# Fitting a helical minibinder to a protein-disulfide reductase

The site on this protein-disulfide reductase from Macrostomum lignano posed a problem of mixed chemistry. Its helices presented nonpolar side chains among hydroxyl, amide and charged groups, so a binder had to cover greasy surface without stranding polar atoms away from water.

Target sequence: MSAKITPLSLTVQDKARNVHKGSDVFKGKKIMLYFSAHWCPPCRTFTPALALFYEEAKASHPNLECVFVSCDRDEASMLSYFNESHGDYYVLPFNSEERTGLAKQYQVSGIPCLIVVDEEGKVLKPNAREDVQKGNFAAINQW

Starting minibinder, 80 residues: MSRRRRIRRFIRELRRFKRRLDGPDARPITYIIQLLEGRPDAREYIQVIIFFLRRLIRRFRRNRRLRRLLEQILRFFERY

Structure prediction before any mutation:
Amino acid sequence: MSAKITPLSLTVQDKARNVHKGSDVFKGKKIMLYFSAHWCPPCRTFTPALALFYEEAKASHPNLECVFVSCDRDEASMLSYFNESHGDYYVLPFNSEERTGLAKQYQVSGIPCLIVVDEEGKVLKPNAREDVQKGNFAAINQW
Amino acid sequence: MSRRRRIRRFIRELRRFKRRLDGPDARPITYIIQLLEGRPDAREYIQVIIFFLRRLIRRFRRNRRLRRLLEQILRFFERY
């Protein structure tokens, strides 16, 4: 049967193009699922804010991770955007079925969309965008 | 001078400094530039911009020209 997509079940890439299994990098973590695309004007402002937020938050909350789930229309656009504007976190490969599967599973209807989940995909925070926009790092403890 | 024109001036100045920075130091400057270039009203991001400008001012404390620019930008957003 179709299984629920969980962070533990993912295959992700980092900026060095290394491939990681979710079971190796997401156990015990709070994972920000970030749905975004370079063609989306609000995303282009939110993404650098998230990158700065993540860099600061990771230092004090090492159990925080982030995965870029691209809504870009081609791989070159996704990778250029990931490399130039995103923080030092993970991206789902462009050809992965989980890219569209996660958007369906969480009923994502617009971007930028930032959902925090646990390692098994349980929603901890359905919309964390305002916490990022306000620099509210203390909110991470309450997710 | 309008807020938008002031922001464009800050971006030009930040780009000049970015060209002289090593990769790790250039990265947060790139993010600030991209944030300032974003065309939703910067009001949604004022708090996070102020927070990170204060951190960048400490990080670049020995680069007095860049520090002064970051302080000018901070004062601009503190009154925004």

Every structure and every effect on binding described here came from computational prediction, not measurement.

In the starting model, the binder's second helix laid Tyr31, Ile32, Gln34 and Leu35 around target Pro48 and Leu52. Its third helix contributed Tyr45, Val48, Phe51, Phe52 and Arg55. Each mutant was made from the baseline, the best design up to that point, and compared with it.

## 1. Gln47Phe and Arg55His

Checked in silico, Gln47Phe with Arg55His looked like a large downgrade. Binder position 47 only grazed the target with either side chain. Arg55 had formed a salt bridge with target Glu56, whereas histidine lay against target Phe137. Losing the charge pair was a plausible cause, though the edits were not separated.

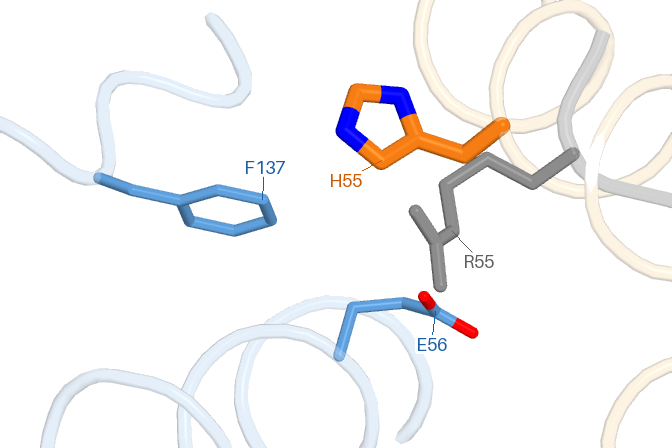
Arg55His beside target Glu56 and Phe137, with the old side chain gray, the new one orange and target residues blue. Here and below, any dashes link polar atoms that lie close in one sampled model; the description keeps to bonds found in a majority of the models.

## 2. Arg27Glu and Phe51Ser

With Arg27Glu and Phe51Ser, the binder was predicted to bind far more loosely. Arg27 had brushed target Glu55, and Phe51 had rested on target Phe137. The mutant could not be placed reliably, so charge repulsion and lost aromatic packing remained conjectures.

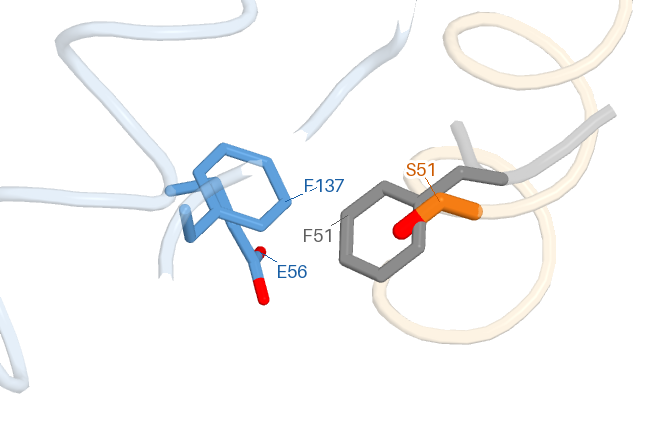
Phe51Ser with target Glu56 and Phe137.

## 3. Leu35Phe

The computed consequence of Leu35Phe was greatly weakened binding. Leucine had fitted against target Thr45, Pro48 and Ala49. The ring missed Ala49, and binder Ile32 left target Leu52, although binder Tyr31 gained target Gly87. A broad, rigid ring apparently fitted here less well than branched leucine.

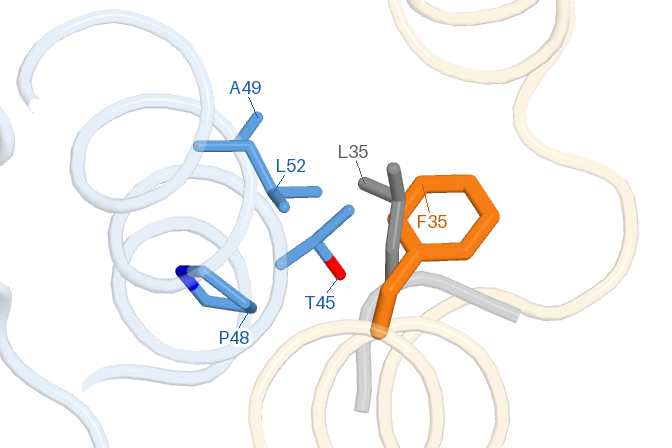
Leu35Phe among target Thr45, Pro48, Ala49 and Leu52.

## 4. Val48Leu and Phe52Leu

Val48Leu with Phe52Leu left the modelled hold on the target looser. Binder Leu48 traded target Gln133 for Ala49 and Gly135. At binder position 52, leucine kept target Leu52 and Glu56 but lost Phe53 and Phe137, suggesting that the ring's reach toward these aromatic partners mattered.

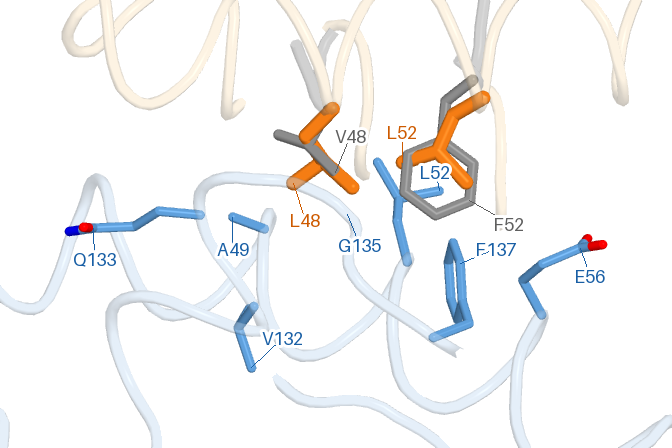
Val48Leu and Phe52Leu with target Ala49, Leu52, Glu56, Gln133, Gly135 and Phe137.

## 5. Pro28Gly and Phe52Arg

Pro28Gly with Phe52Arg came out of the calculation as a severe downgrade, with no dependable bound structure. Binder Pro28 had only skimmed target Leu52, while Phe52 had occupied a largely nonpolar patch. Burying a charge there could have been costly, and glycine could have loosened the second helix.

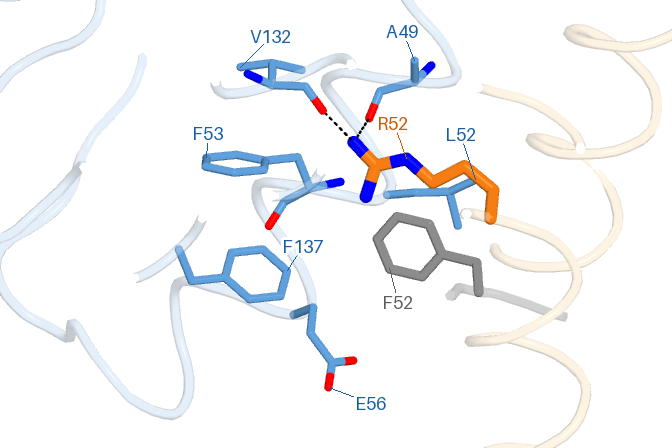
Phe52Arg with target Leu52, Phe53, Glu56 and Phe137.

## 6. Gly38Trp and Val48Phe

Carrying Gly38Trp and Val48Phe, the binder was expected to bind more loosely. Gly38, in a binder loop, had scarcely met target Thr45, and tryptophan leaned on target Arg44. Binder Phe48 kept target Gln133 and added Ala49 and Leu52. These extra contacts did not explain the decline.

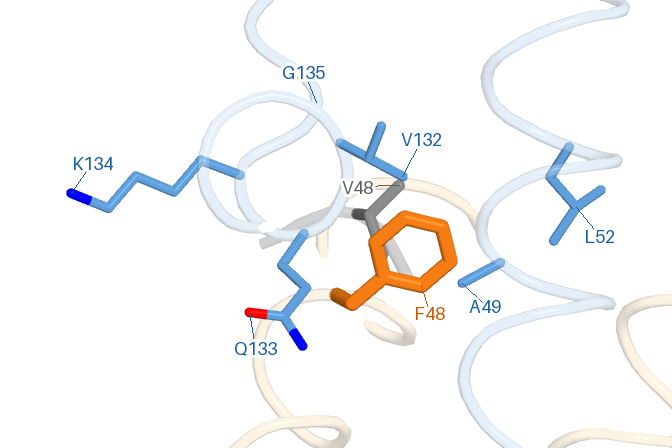
Val48Phe with target Ala49, Leu52 and Gln133.

## 7. Val48Lys

Val48Lys sharply weakened predicted binding. Lysine retained target Gln133 and reached Ala49, but neighbouring binder Tyr45 lost its packing against target Phe46 and its hydrogen bond to Gln133. A charge in this snug position seemed to disturb the tyrosine one helical turn away.

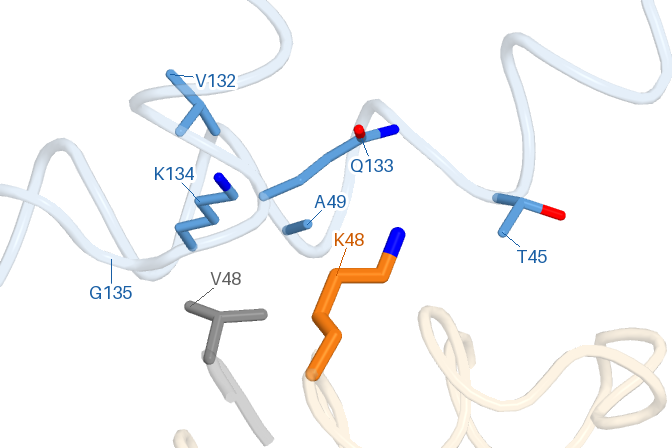
Val48Lys with target Thr45, Ala49 and Gln133.

## 8. Gln34Ile and Glu44Ser

Gln34Ile with Glu44Ser loosened the computed grip. Isoleucine still lay against target Pro48 and Ser85, but could not replace glutamine's hydrogen bonds to target Ser85 and the Glu84 backbone. Binder position 44 stayed marginal to target Gln133, making those lost bonds the likelier explanation.

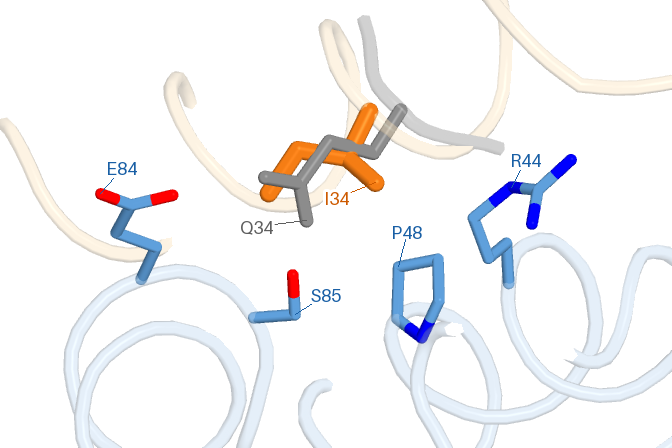
Gln34Ile with target Pro48, Glu84 and Ser85.

## 9. Leu35Ala and Val48Ile

In silico, Leu35Ala with Val48Ile looked like a major downgrade. Alanine reduced leucine's packing to a faint touch on target Pro48. Binder Ile48 added target Ala49, and the binder's Gly38 backbone gained a hydrogen bond to target Thr45, but these gains probably could not offset the space left by leucine.

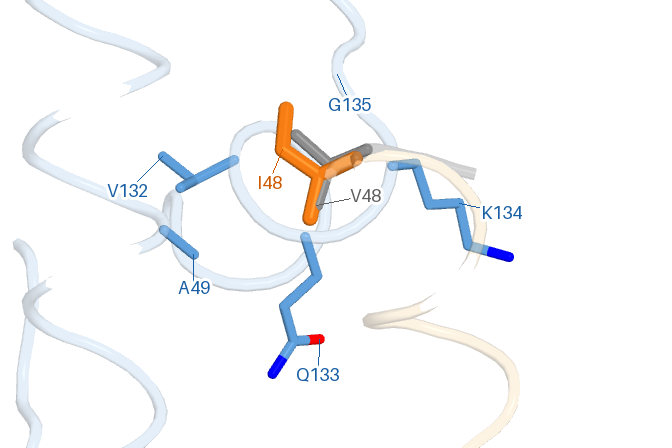
Val48Ile with target Ala49, Gln133 and Gly135.

## 10. Arg27Phe and Tyr31Val

The mutant with Arg27Phe and Tyr31Val was predicted to bind much more loosely, and no trustworthy placement emerged. Binder Tyr31 had covered target Ala51, Leu52 and His86 and hydrogen-bonded to the His86 backbone. Valine was probably too short to substitute, though removing the positive charge near target Glu55 may also have mattered.

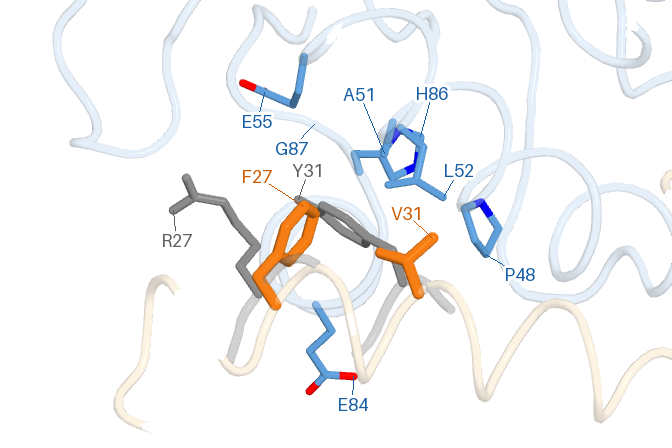
Tyr31Val and Arg27Phe with target Ala51, Leu52, Glu55 and His86.

## 11. Tyr45Arg and Gln47Glu

The modelled consequence of Tyr45Arg with Gln47Glu was weakened binding. Tyrosine had spanned target Thr45, Phe46, Ala49 and Gln133, hydrogen-bonding to the last, while arginine kept only Thr45. Binder Glu47 made no lasting contact, and Ile32 left target Leu52. The flexible cation appeared a poor substitute for the ring.

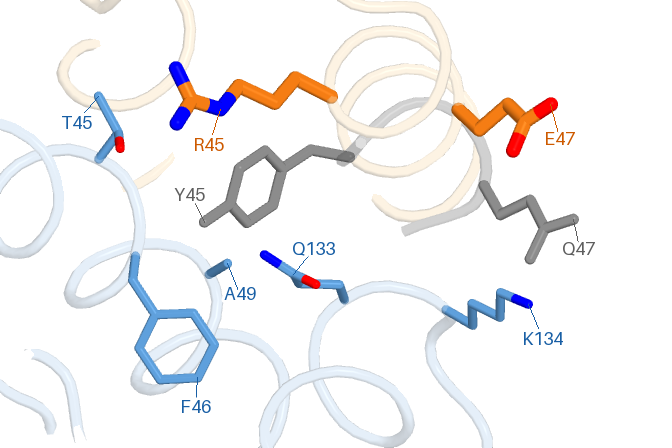
Tyr45Arg and Gln47Glu with target Thr45, Phe46, Ala49, Gln133 and Lys134.

## 12. Glu37Gln and Gln47Gly

Glu37Gln with Gln47Gly left the predicted hold tighter. Binder position 37 had no stable contact before or after, and Gly47 merely brushed target Gln133 and Lys134. Next door, however, binder Val48 gained a backbone-to-backbone hydrogen bond with target Gln133. Glycine may have allowed a closer approach, although neither edit was isolated. Both entered the baseline, replacing the starting design.

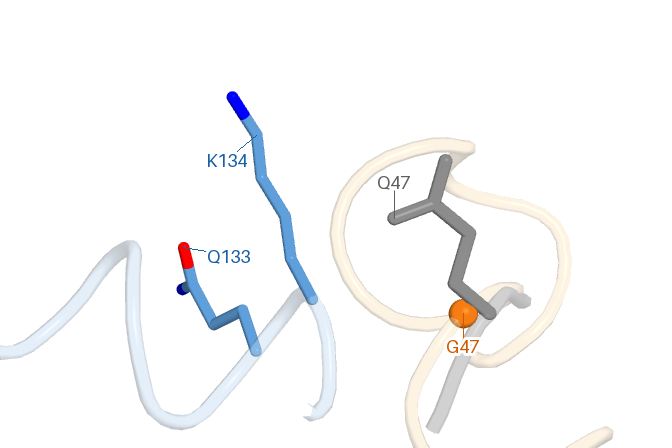
Gln47Gly with target Gln133 and Lys134.

## 13. Gly38Thr and Tyr45Ala

Checked computationally, Gly38Thr with Tyr45Ala was a steep downgrade. Binder Thr38 settled against target Thr45, but alanine surrendered nearly all of tyrosine's contacts, and the backbone bond from binder Val48 to target Gln133 disappeared. This again pointed to binder Tyr45 as an anchor.

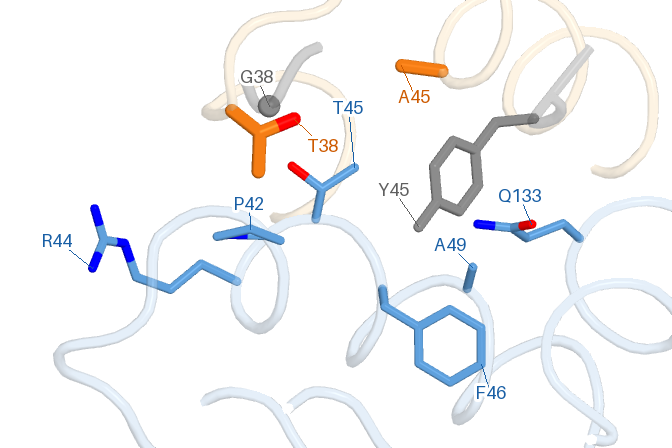
Tyr45Ala and Gly38Thr with target Thr45, Phe46, Ala49 and Gln133.

## 14. Gly47Lys and Arg55Gln

With Gly47Lys and Arg55Gln, the binder bound far more loosely in the model. Binder Gln55 still touched target Glu56 but could not form the salt bridge. Lys47 found no steady partner, and binder Val48 lost its backbone bond to target Gln133. Either loss could have contributed.

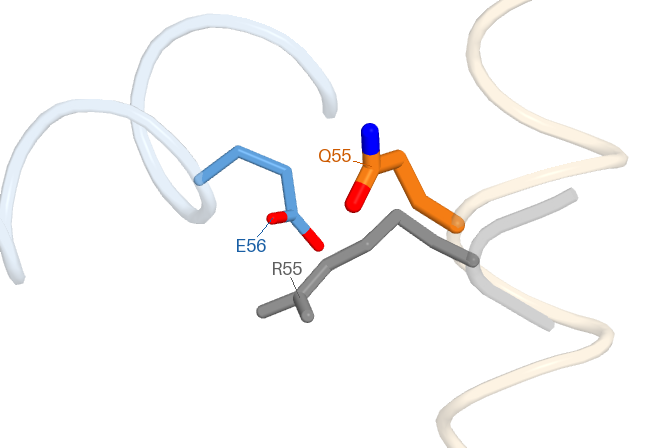
Arg55Gln with target Glu56.

## 15. Tyr31Phe

The predicted consequence of Tyr31Phe was strengthened binding. The ring kept target Pro48, Ala51, Leu52, Ser85 and His86 while giving up the hydrogen bond to the His86 backbone, and binder Leu35 picked up target Ala49, a contact the baseline lacked. The ring, rather than the hydroxyl, seemed to carry this position. Phe31 joined the baseline.

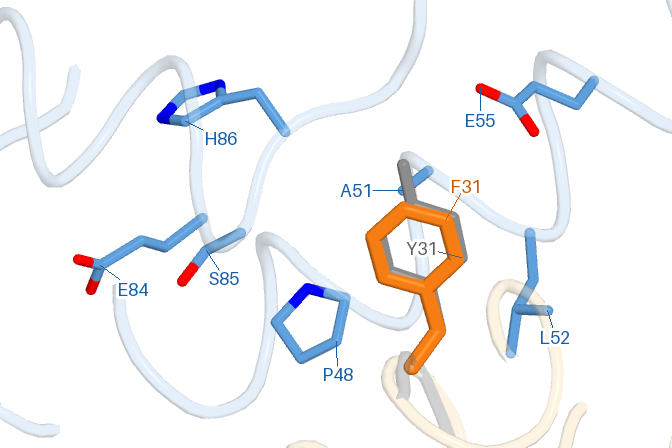
Tyr31Phe with target Pro48, Ala51, Leu52, Ser85 and His86.

## 16. Pro28Phe and Phe31Met

Pro28Phe with Phe31Met left the computed hold looser. Binder Phe28 reached target Glu55, but Met31 kept only target Ala51 and Leu52, losing Pro48, Ser85 and His86. A slender, flexible chain presumably covered this surface less well than a ring, though replacing proline could also have cost something.

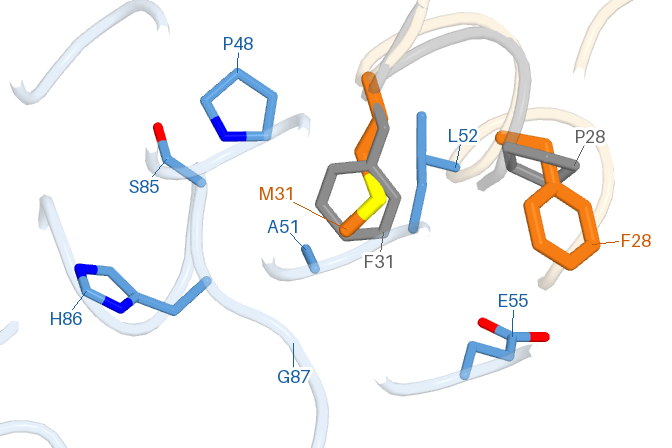
Phe31Met and Pro28Phe with target Pro48, Ala51, Leu52, Glu55, Ser85 and His86.

## 17. Val48Leu and Arg55Lys

In silico, Val48Leu with Arg55Lys looked like an upgrade. Leucine reached target Ala49 while retaining Gly135 and the backbone bond to Gln133. Lysine preserved the salt bridge and packed against target Glu56, and binder Arg39 gained a hydrogen bond to target Thr45. Both edits were carried forward. The decline in mutant 4 therefore may have reflected Phe52Leu, although the baseline had changed since.

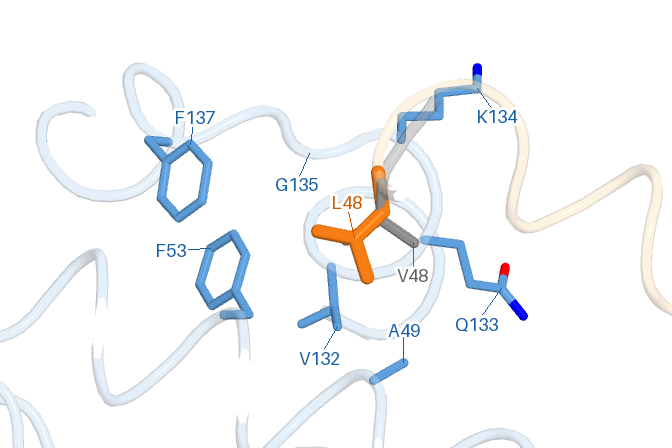
Val48Leu with target Ala49, Gln133 and Gly135.

## 18. Pro24Arg and Ile49Thr

With Pro24Arg and Ile49Thr, the binder was expected to bind far more loosely. Neither position steadily touched the target before or after, yet the binder shifted: its Phe31 moved from target Ala49 toward Ser85 and His86, and its Arg39 lost the bond to target Thr45. Altered packing within the binder was a possible cause.

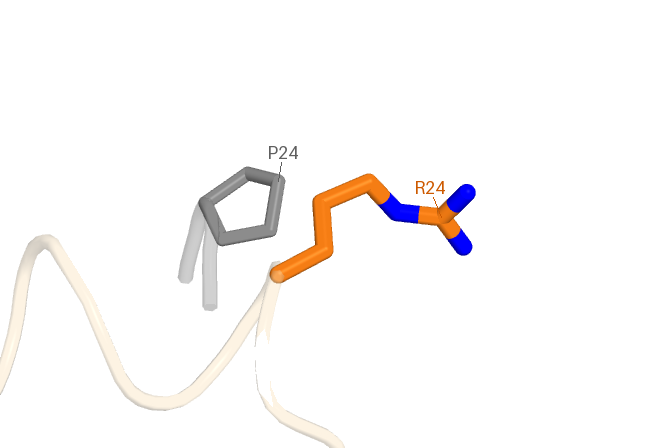
Pro24Arg, with the old binder laid onto the new pose and no target residue near enough to draw.

## What the predictions favored

The best design was mutant 17, which carried Tyr31Phe, Glu37Gln, Gln47Gly, Val48Leu and Arg55Lys and was predicted to bind far better than the start.

Final sequence: MSRRRRIRRFIRELRRFKRRLDGPDARPITFIIQLLQGRPDAREYIGLIIFFLRKLIRRFRRNRRLRRLLEQILRFFERY

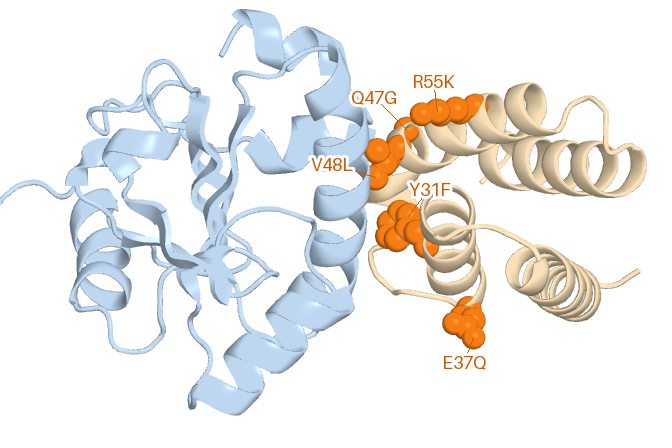
The final complex, with the target pale blue, the binder pale orange and side chains that differ from the start as orange spheres.

The predictions favored an interface carried by binder aromatics: Phe31 over target Pro48 and Leu52, Tyr45 between target Phe46 and Gln133, Phe51 against target Phe137, and Phe52 against target Leu52. Binder position 48 suited leucine, and position 35 did best as leucine too, although it was not among the final model's main contacts.

Around that core, they favored a positive side chain at binder position 55 for target Glu56, a hydrogen-bonding one at 34, and glycine at 47, beside the backbone bond to target Gln133.

The clearest things to avoid were lysine at binder position 48 and phenylalanine at 35, each tested alone. Paired edits argued more tentatively against shrinking or charging the aromatics, removing the charge at 55, adding bulky rings at 38 and 48, and assuming that residues without target contacts were free to change.